# Mutating a minibinder against a DUF1492 domain-containing protein

The target was a DUF1492 domain-containing protein.

Target sequence: MSSKSNESNSRIFLKNELESVNYYCLRIINLNLKLEQVCTMLYEISGVDYSKSGDVKVKWSLIPKLDLMHKEEILNREIKKWRTRILDVEEVLDKCSPNVKDMLIRIYVLKESQSKVAESYNYSRTGMIYLIDKELSEVLKEYDL

Starting binder: MDEQSRLRVITEAFFLLIEMAKEGYDPEDAYEFALIYALERLPEGESYEDAIEIAKALFVFFLSLVRLKKKN

Predicted starting complex, target first:
């Protein structure tokens, strides 16, 4: 078994995960917005029974409340899934030097031109990619990515 | 396009909030950051109300990071 083959696959996996991070962030934003709506509905059901018109007999079914609680659980579970993916990637980035972390975020997450990023650090494009790949190979030896 | 710019802004906010959580920022300061960031940086087509909702969602993400840190 070649460790060089495993390291190259791990770098490819990390770069692919980085390219998906903006999607993960957007998923969390949308899920949090939905979760706020569900939590507001649950609060309104609880508050209405005690604070509103005594002339209105409201027939509360347990089914709608249980459905909202189930939806809340599903939303929380999905938020944790996407958050875990972001934090796993960030943990790897945090092991890199600060400059390489910035390069990886700008290139793969923010999708800036490799040449532009390299120029800002006084590197050639190929020299920057060599540095990035060298550091990633060292960091990823510790991770099972 | 506006969607790509929106994704870039949101993603940058996430990484900044991760750093703020590591540095122990107060939740009040993180909320102020999220609010200012969303109102100033989101594309001009974004409504004021939608930007505030995004800021609240960013703040909820920050709080989830604080809770994870306390667990460790």
């Amino acid at each position: 078994m070649s460790s060089k083959s495993n390291e190259s696959n791990s770098r490819i996996f990390l770069k692919n995960e980085l390219e998906s991070v903006n999607y993960y962030c957007l998923r969390i934003i949308n899920l949090n917005l939905k979760l706020e709506q569900v939590c507001t509905m649950l609060y309104e059901i609880s508050g209405v029974d005690y604070s509103k018109s005594g002339d209105v007999k409201v027939k509360w079914s347990l089914i709608p409340k249980l459905d909202l609680m189930h939806k809340e659980e599903i939303l929380n579970r999905e938020i944790k899934k996407w958050r875990t993916r972001i934090l796993d990637v960030e943990e790897v980035l945090d092991k890199c030097s600060p400059n390489v972390k910035d390069m990886l975020i700008r290139i793969y997450v923010l999708k800036e031109s490799q040449s532009k990023v390299a120029e800002s650090y006084n590197y050639s494009r190929t020299g920057m990619i060599y540095l990035i790949d060298k550091e990633l190979s060292e960091v990823l030896k510790e991770y099972d990515l | 396009m506006d969607e790509q710019s929106r994704l870039r802004v949101i993603t940058e906010a996430f990484f900044l909030l991760i750093e703020m959580a590591k540095e122990g920022y107060d939740p009040e300061d993180a909320y102020e950051f999220a609010l200012i960031y969303a109102l100033e940086r989101l594309p001009e087509g974004e409504s004021y109300e939608d930007a505030i909702e995004i800021a609240k969602a960013l703040f909820v993400f920050f709080l989830s990071l604080v809770r994870l840190k306390k667990k460790n």

All structures and binding outcomes described here were predicted by computation, not measured.

## Arginine 8 to leucine and phenylalanine 14 to isoleucine

In the variant changing arginine 8 to leucine and phenylalanine 14 to isoleucine, the binder's predicted hold on the target was far weaker. Both sit in the binder's first helix. Arg8 had formed a salt bridge with target Glu112 and a hydrogen bond to Leu110's backbone; leucine merely touched Leu110. Phe14 had nestled against target Cys25, Ile28, Ile29 and Ile86; the smaller isoleucine reached only Cys25. Either loss could have mattered, and the starting design remained the current lead.

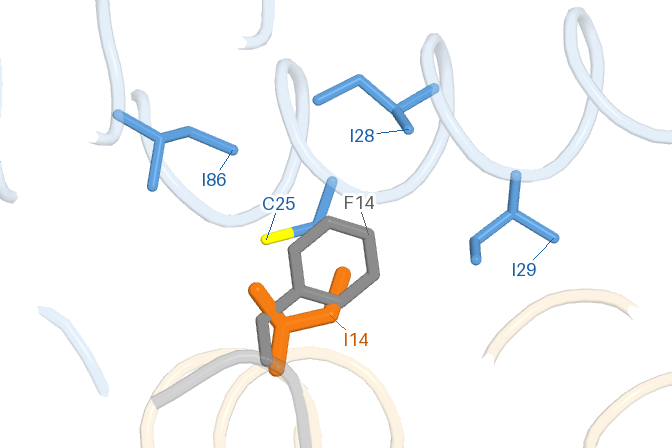
Phenylalanine 14 to isoleucine, with the old side chain gray, the new one orange, and target Cys25, Ile28, Ile29 and Ile86 blue. In every panel, a dashed line is a polar contact in that particular model; some don't hold up in repeat predictions, and the text doesn't count them.

## Phenylalanine 14 to tyrosine

For this binder, phenylalanine 14 to tyrosine greatly hindered predicted binding, leaving no reliable placement on the target. Tyrosine adds only a hydroxyl, but that polar group may have fitted poorly among the nonpolar target side chains around Phe14.

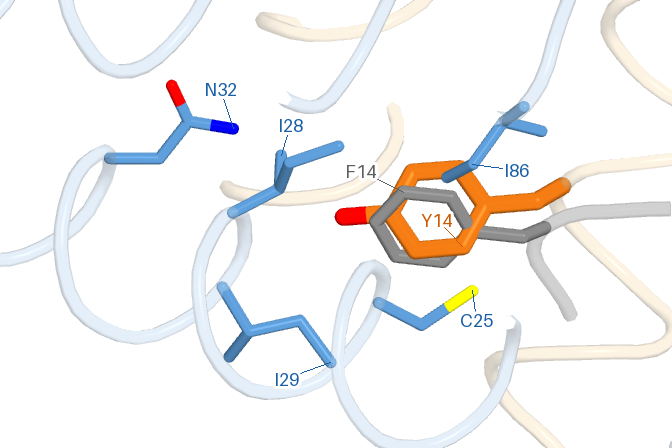
Phenylalanine 14 to tyrosine, beside target Cys25, Ile28, Ile29 and Ile86.

## Arginine 8 to leucine and phenylalanine 61 to leucine

With arginine 8 to leucine and phenylalanine 61 to leucine, modelled binding suffered badly. Leu8 only grazed the target. In the binder's third helix, Phe61 had rested against target Ile28 and Arg83, whereas leucine met Cys25, Ile28 and Ile29. Binder Phe14 lost touch with both isoleucines, suggesting a disturbed hydrophobic cluster.

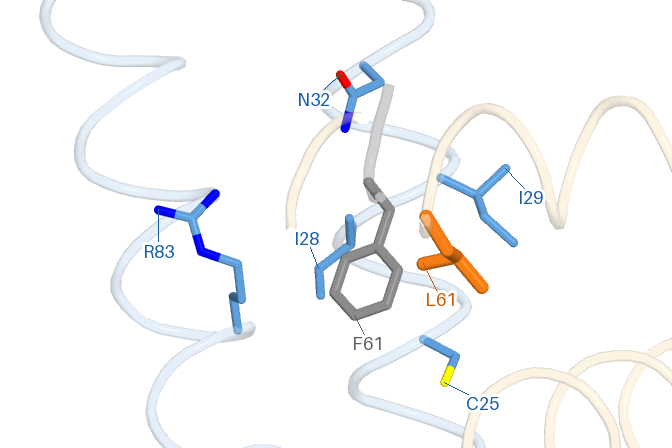
Phenylalanine 61 to leucine, beside target Cys25, Ile28, Ile29 and Arg83.

## Alanine 30 to isoleucine and leucine 65 to methionine

In the variant combining alanine 30 to isoleucine with leucine 65 to methionine, the predicted hold was much weaker, with no dependable pose. Ala30, in the second helix, had made no lasting target contact, while Leu65, in the third, had touched target Leu87. Crowding within the binder and poorer interface packing were both possible.

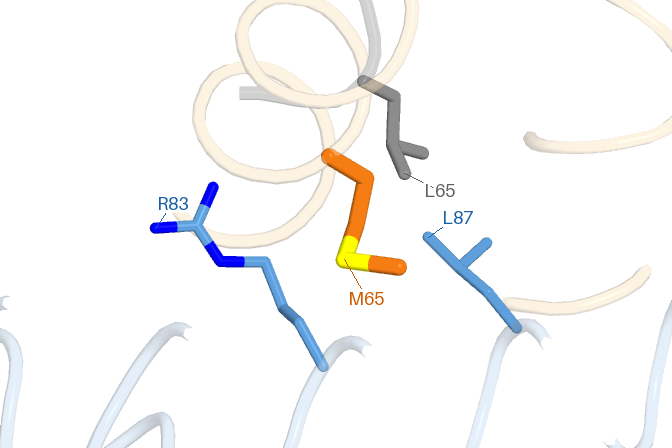
Leucine 65 to methionine, beside target Arg83 and Leu87.

## Lysine 71 to proline

Lysine 71 to proline was roughly neutral for predicted binding and was not kept. Neither residue engaged the target steadily. Proline disrupts helices, but so near the binder's end there was probably little to disrupt.

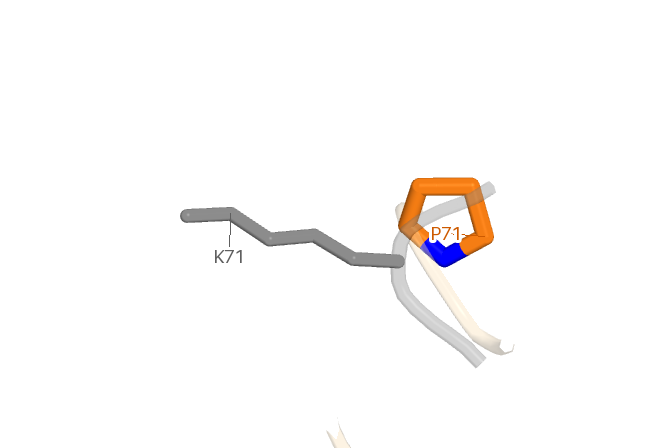
Lysine 71 to proline, with no target residue close enough to draw.

## Threonine 11 to tyrosine

With threonine 11 to tyrosine, predicted binding improved, and this variant became the current lead. Thr11, in the first helix, had touched target Asn22, Cys25 and Leu110. Tyrosine instead reached Ile105 and Val109, a nonpolar surface that plausibly suited its broad ring. Nearby, binder Leu7 left target Leu26 and gained a backbone hydrogen bond with Asn22, which binder Ile10 now also touched.

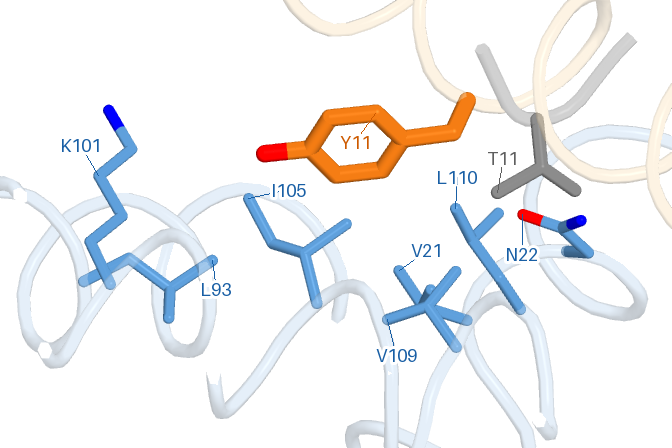
Threonine 11 to tyrosine, beside target Asn22, Ile105, Val109 and Leu110.

## Arginine 8 to leucine and phenylalanine 61 to leucine, with Tyr11

When arginine 8 to leucine and phenylalanine 61 to leucine were made in the current lead, the predicted hold was far weaker, and the pose became uncertain. Arg8 had only leaned on target Leu110 here, while Phe61 had still spanned Ile28 and Arg83. Tyr11 did not rescue the pair.

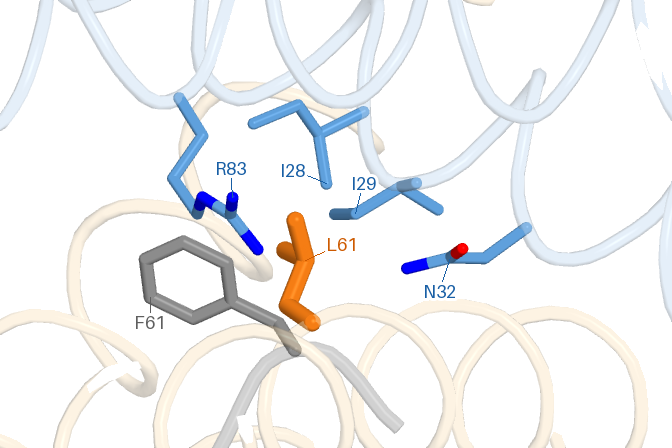
Phenylalanine 61 to leucine, overlaid on the earlier design's pose near target Ile28 and Arg83.

## Leucine 7 to glutamine and tyrosine 37 to isoleucine

Together, leucine 7 to glutamine and tyrosine 37 to isoleucine helped predicted binding, and both were carried forward in the current lead. Leu7 had lain against target Asn22, Leu110 and Lys111. Glutamine gave up that packing but kept the backbone hydrogen bond with Asn22 and added another through its side-chain amide. Position 37, in the second helix, had no steady target contact before or after. The amide pairing offered an explanation, but neither mutation was tested alone.

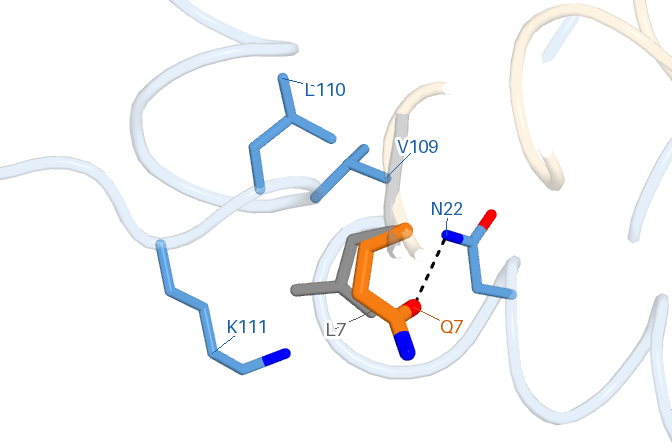
Leucine 7 to glutamine, beside target Asn22, Leu110 and Lys111.

## Arginine 8 to histidine and phenylalanine 61 to methionine

With arginine 8 to histidine and phenylalanine 61 to methionine, computed binding suffered severely, and no trustworthy pose emerged. In the current lead, Arg8 touched target Leu110 and paired with Glu112, although it lay near the like-charged Arg106; Phe61 rested on Ile28. Histidine is shorter and mostly uncharged, and methionine lacks a rigid ring, so either could have contributed.

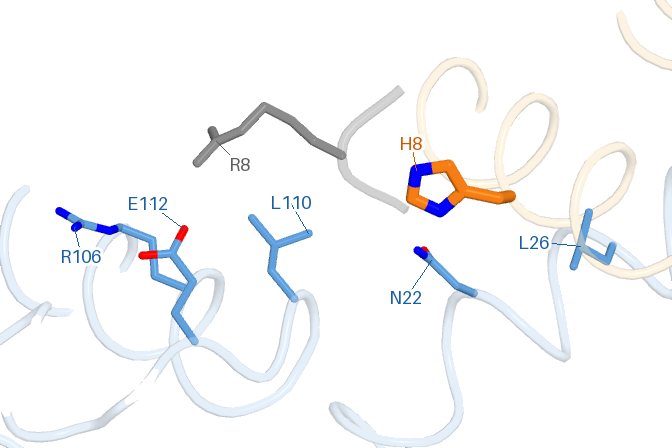
Arginine 8 to histidine, overlaid on the earlier design's pose near target Arg106, Leu110 and Glu112.

## Tyrosine 11 to valine

In the tyrosine 11 to valine variant, the predicted hold was weaker, so tyrosine stayed. Valine touched target Val21, Asn22 and Val109 but lost Ile105, and binder Gln7 lost its backbone hydrogen bond with Asn22. Like the original threonine, valine was probably too short to cover the patch that tyrosine reached.

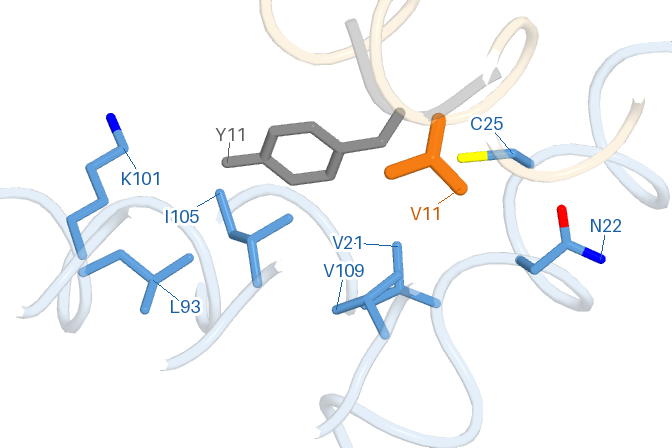
Tyrosine 11 to valine, beside target Val21, Asn22, Ile105 and Val109.

## Arginine 8 to leucine

Alone, arginine 8 to leucine was about neutral for predicted binding and was not adopted. Leucine kept the contact with target Leu110, shedding both the Glu112 salt bridge and the like-charge encounter with Arg106, effects that may have cancelled. This cast suspicion on its earlier partners at positions 14 and 61, though those variants came from different leads.

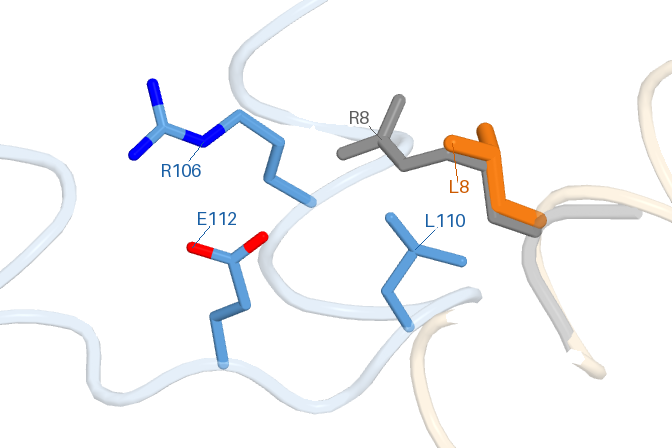
Arginine 8 to leucine, beside target Arg106, Leu110 and Glu112.

## Phenylalanine 61 to leucine and lysine 71 to proline

With phenylalanine 61 to leucine and lysine 71 to proline, predicted binding suffered greatly, and the binder could not be placed reliably. Since Pro71 had been tolerated in the starting design, the likelier cause was removing the Phe61 ring from target Ile28.

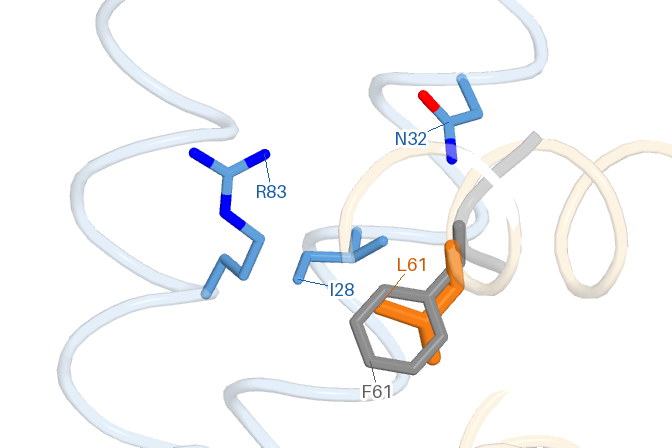
Phenylalanine 61 to leucine, overlaid on the earlier design's pose near target Ile28, Asn32 and Arg83.

## Leucine 65 to methionine

In the leucine 65 to methionine variant, the modelled hold was weaker, and leucine stayed. Both side chains touched target Arg83 and Leu87, so the contacts did not explain the difference. Methionine's greater flexibility may have been costly.

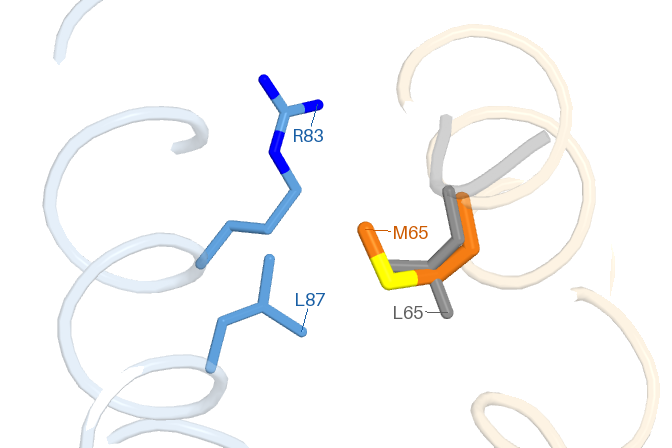
Leucine 65 to methionine, with target Arg83 and Leu87.

## Isoleucine 18 to methionine

For this binder, isoleucine 18 to methionine strongly hindered predicted binding and left the pose unresolved. Ile18, in the first helix, had sat against target Leu87 and Glu90. That space may have suited a compact, branched side chain better than a longer one.

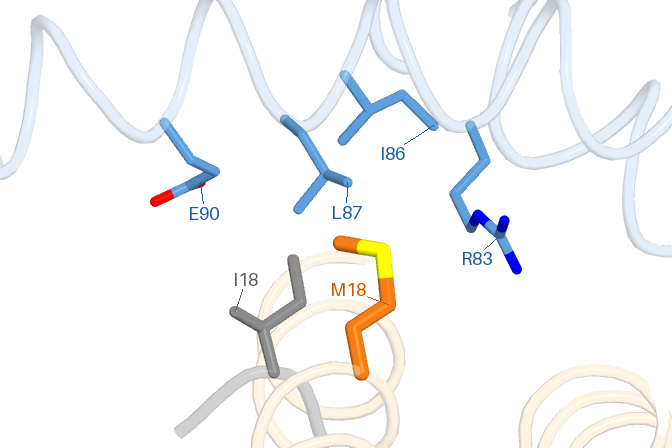
Isoleucine 18 to methionine, beside target Arg83, Ile86, Leu87 and Glu90.

## Valine 9 to isoleucine

With valine 9 to isoleucine, predicted binding suffered sharply, and no credible pose was found. Val9, in the first helix, had made no persistent target contact, so the interface offered no explanation.

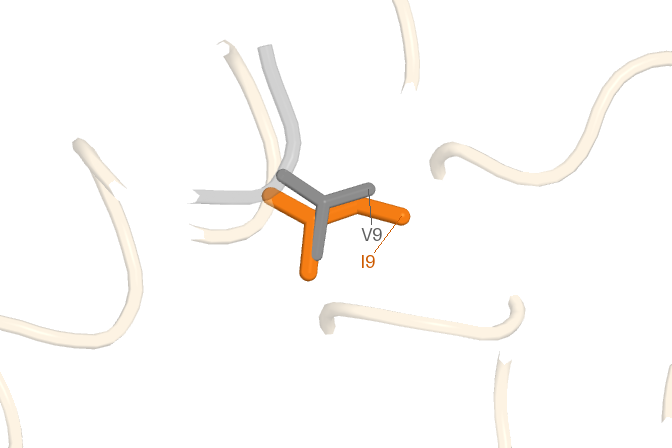
Valine 9 to isoleucine, with no target residue near enough to show.

## Serine 64 to glutamine

In the serine 64 to glutamine variant, the predicted hold was essentially unchanged, and serine stayed. From the third helix, Ser64 had touched and hydrogen-bonded to target Arg83; glutamine bonded to Asn32 instead, apparently an even trade.

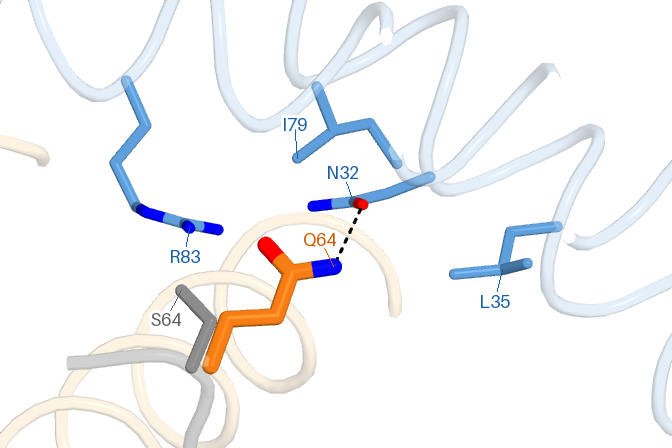
Serine 64 to glutamine, beside target Asn32 and Arg83.

## Phenylalanine 15 to histidine

Phenylalanine 15 to histidine hindered predicted binding and was not kept. Phe15, in the first helix, had pressed against target Val21, Ile86 and Glu90. Histidine exchanged this packing for a hydrogen bond to Glu90, while binder Lys22 lost its salt bridge to that residue. The new bond probably could not repay those losses.

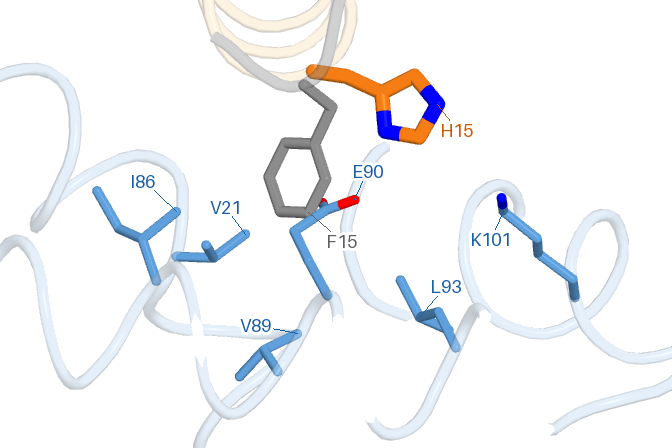
Phenylalanine 15 to histidine, beside target Val21, Ile86 and Glu90.

## The final design and the target's preferences

The best design carried Gln7, Tyr11 and Ile37. It had a confidently modelled interface and was predicted to bind far better than the starting binder.

Final binder: MDEQSRQRVIYEAFFLLIEMAKEGYDPEDAYEFALIIALERLPEGESYEDAIEIAKALFVFFLSLVRLKKKN

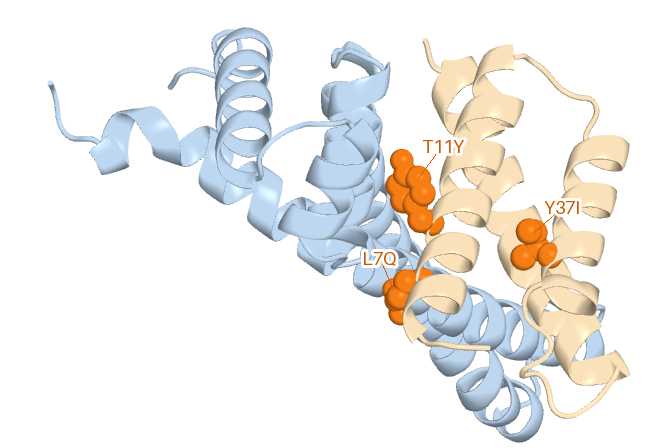
The final complex, with the target pale blue, the binder pale orange and the mutated side chains as orange spheres.

The predictions favored nonpolar packing by the binder's first and third helices: Tyr11 against target Ile105 and Val109, Phe14 against Cys25, Ile28 and Ile29, and Phe15 against Val21 and Ile86. Branched side chains suited binder positions 18 and 65, beside target Leu87. A ring at 61, against target Ile28, also seemed important, though it was never replaced alone.

Among polar contacts, the favored design paired Gln7 with target Asn22 and kept the untested Lys22 beside target Glu90 and Asp94. Position 64 accepted either serine or glutamine as a hydrogen-bonding partner, and position 8 did not need its charge.

The predictions argued against small residues at 11, more polar rings at 14 or 15, and methionine at 18 or 65. They also disfavored isoleucine at 9, a reminder that positions without target contacts were not necessarily free to change.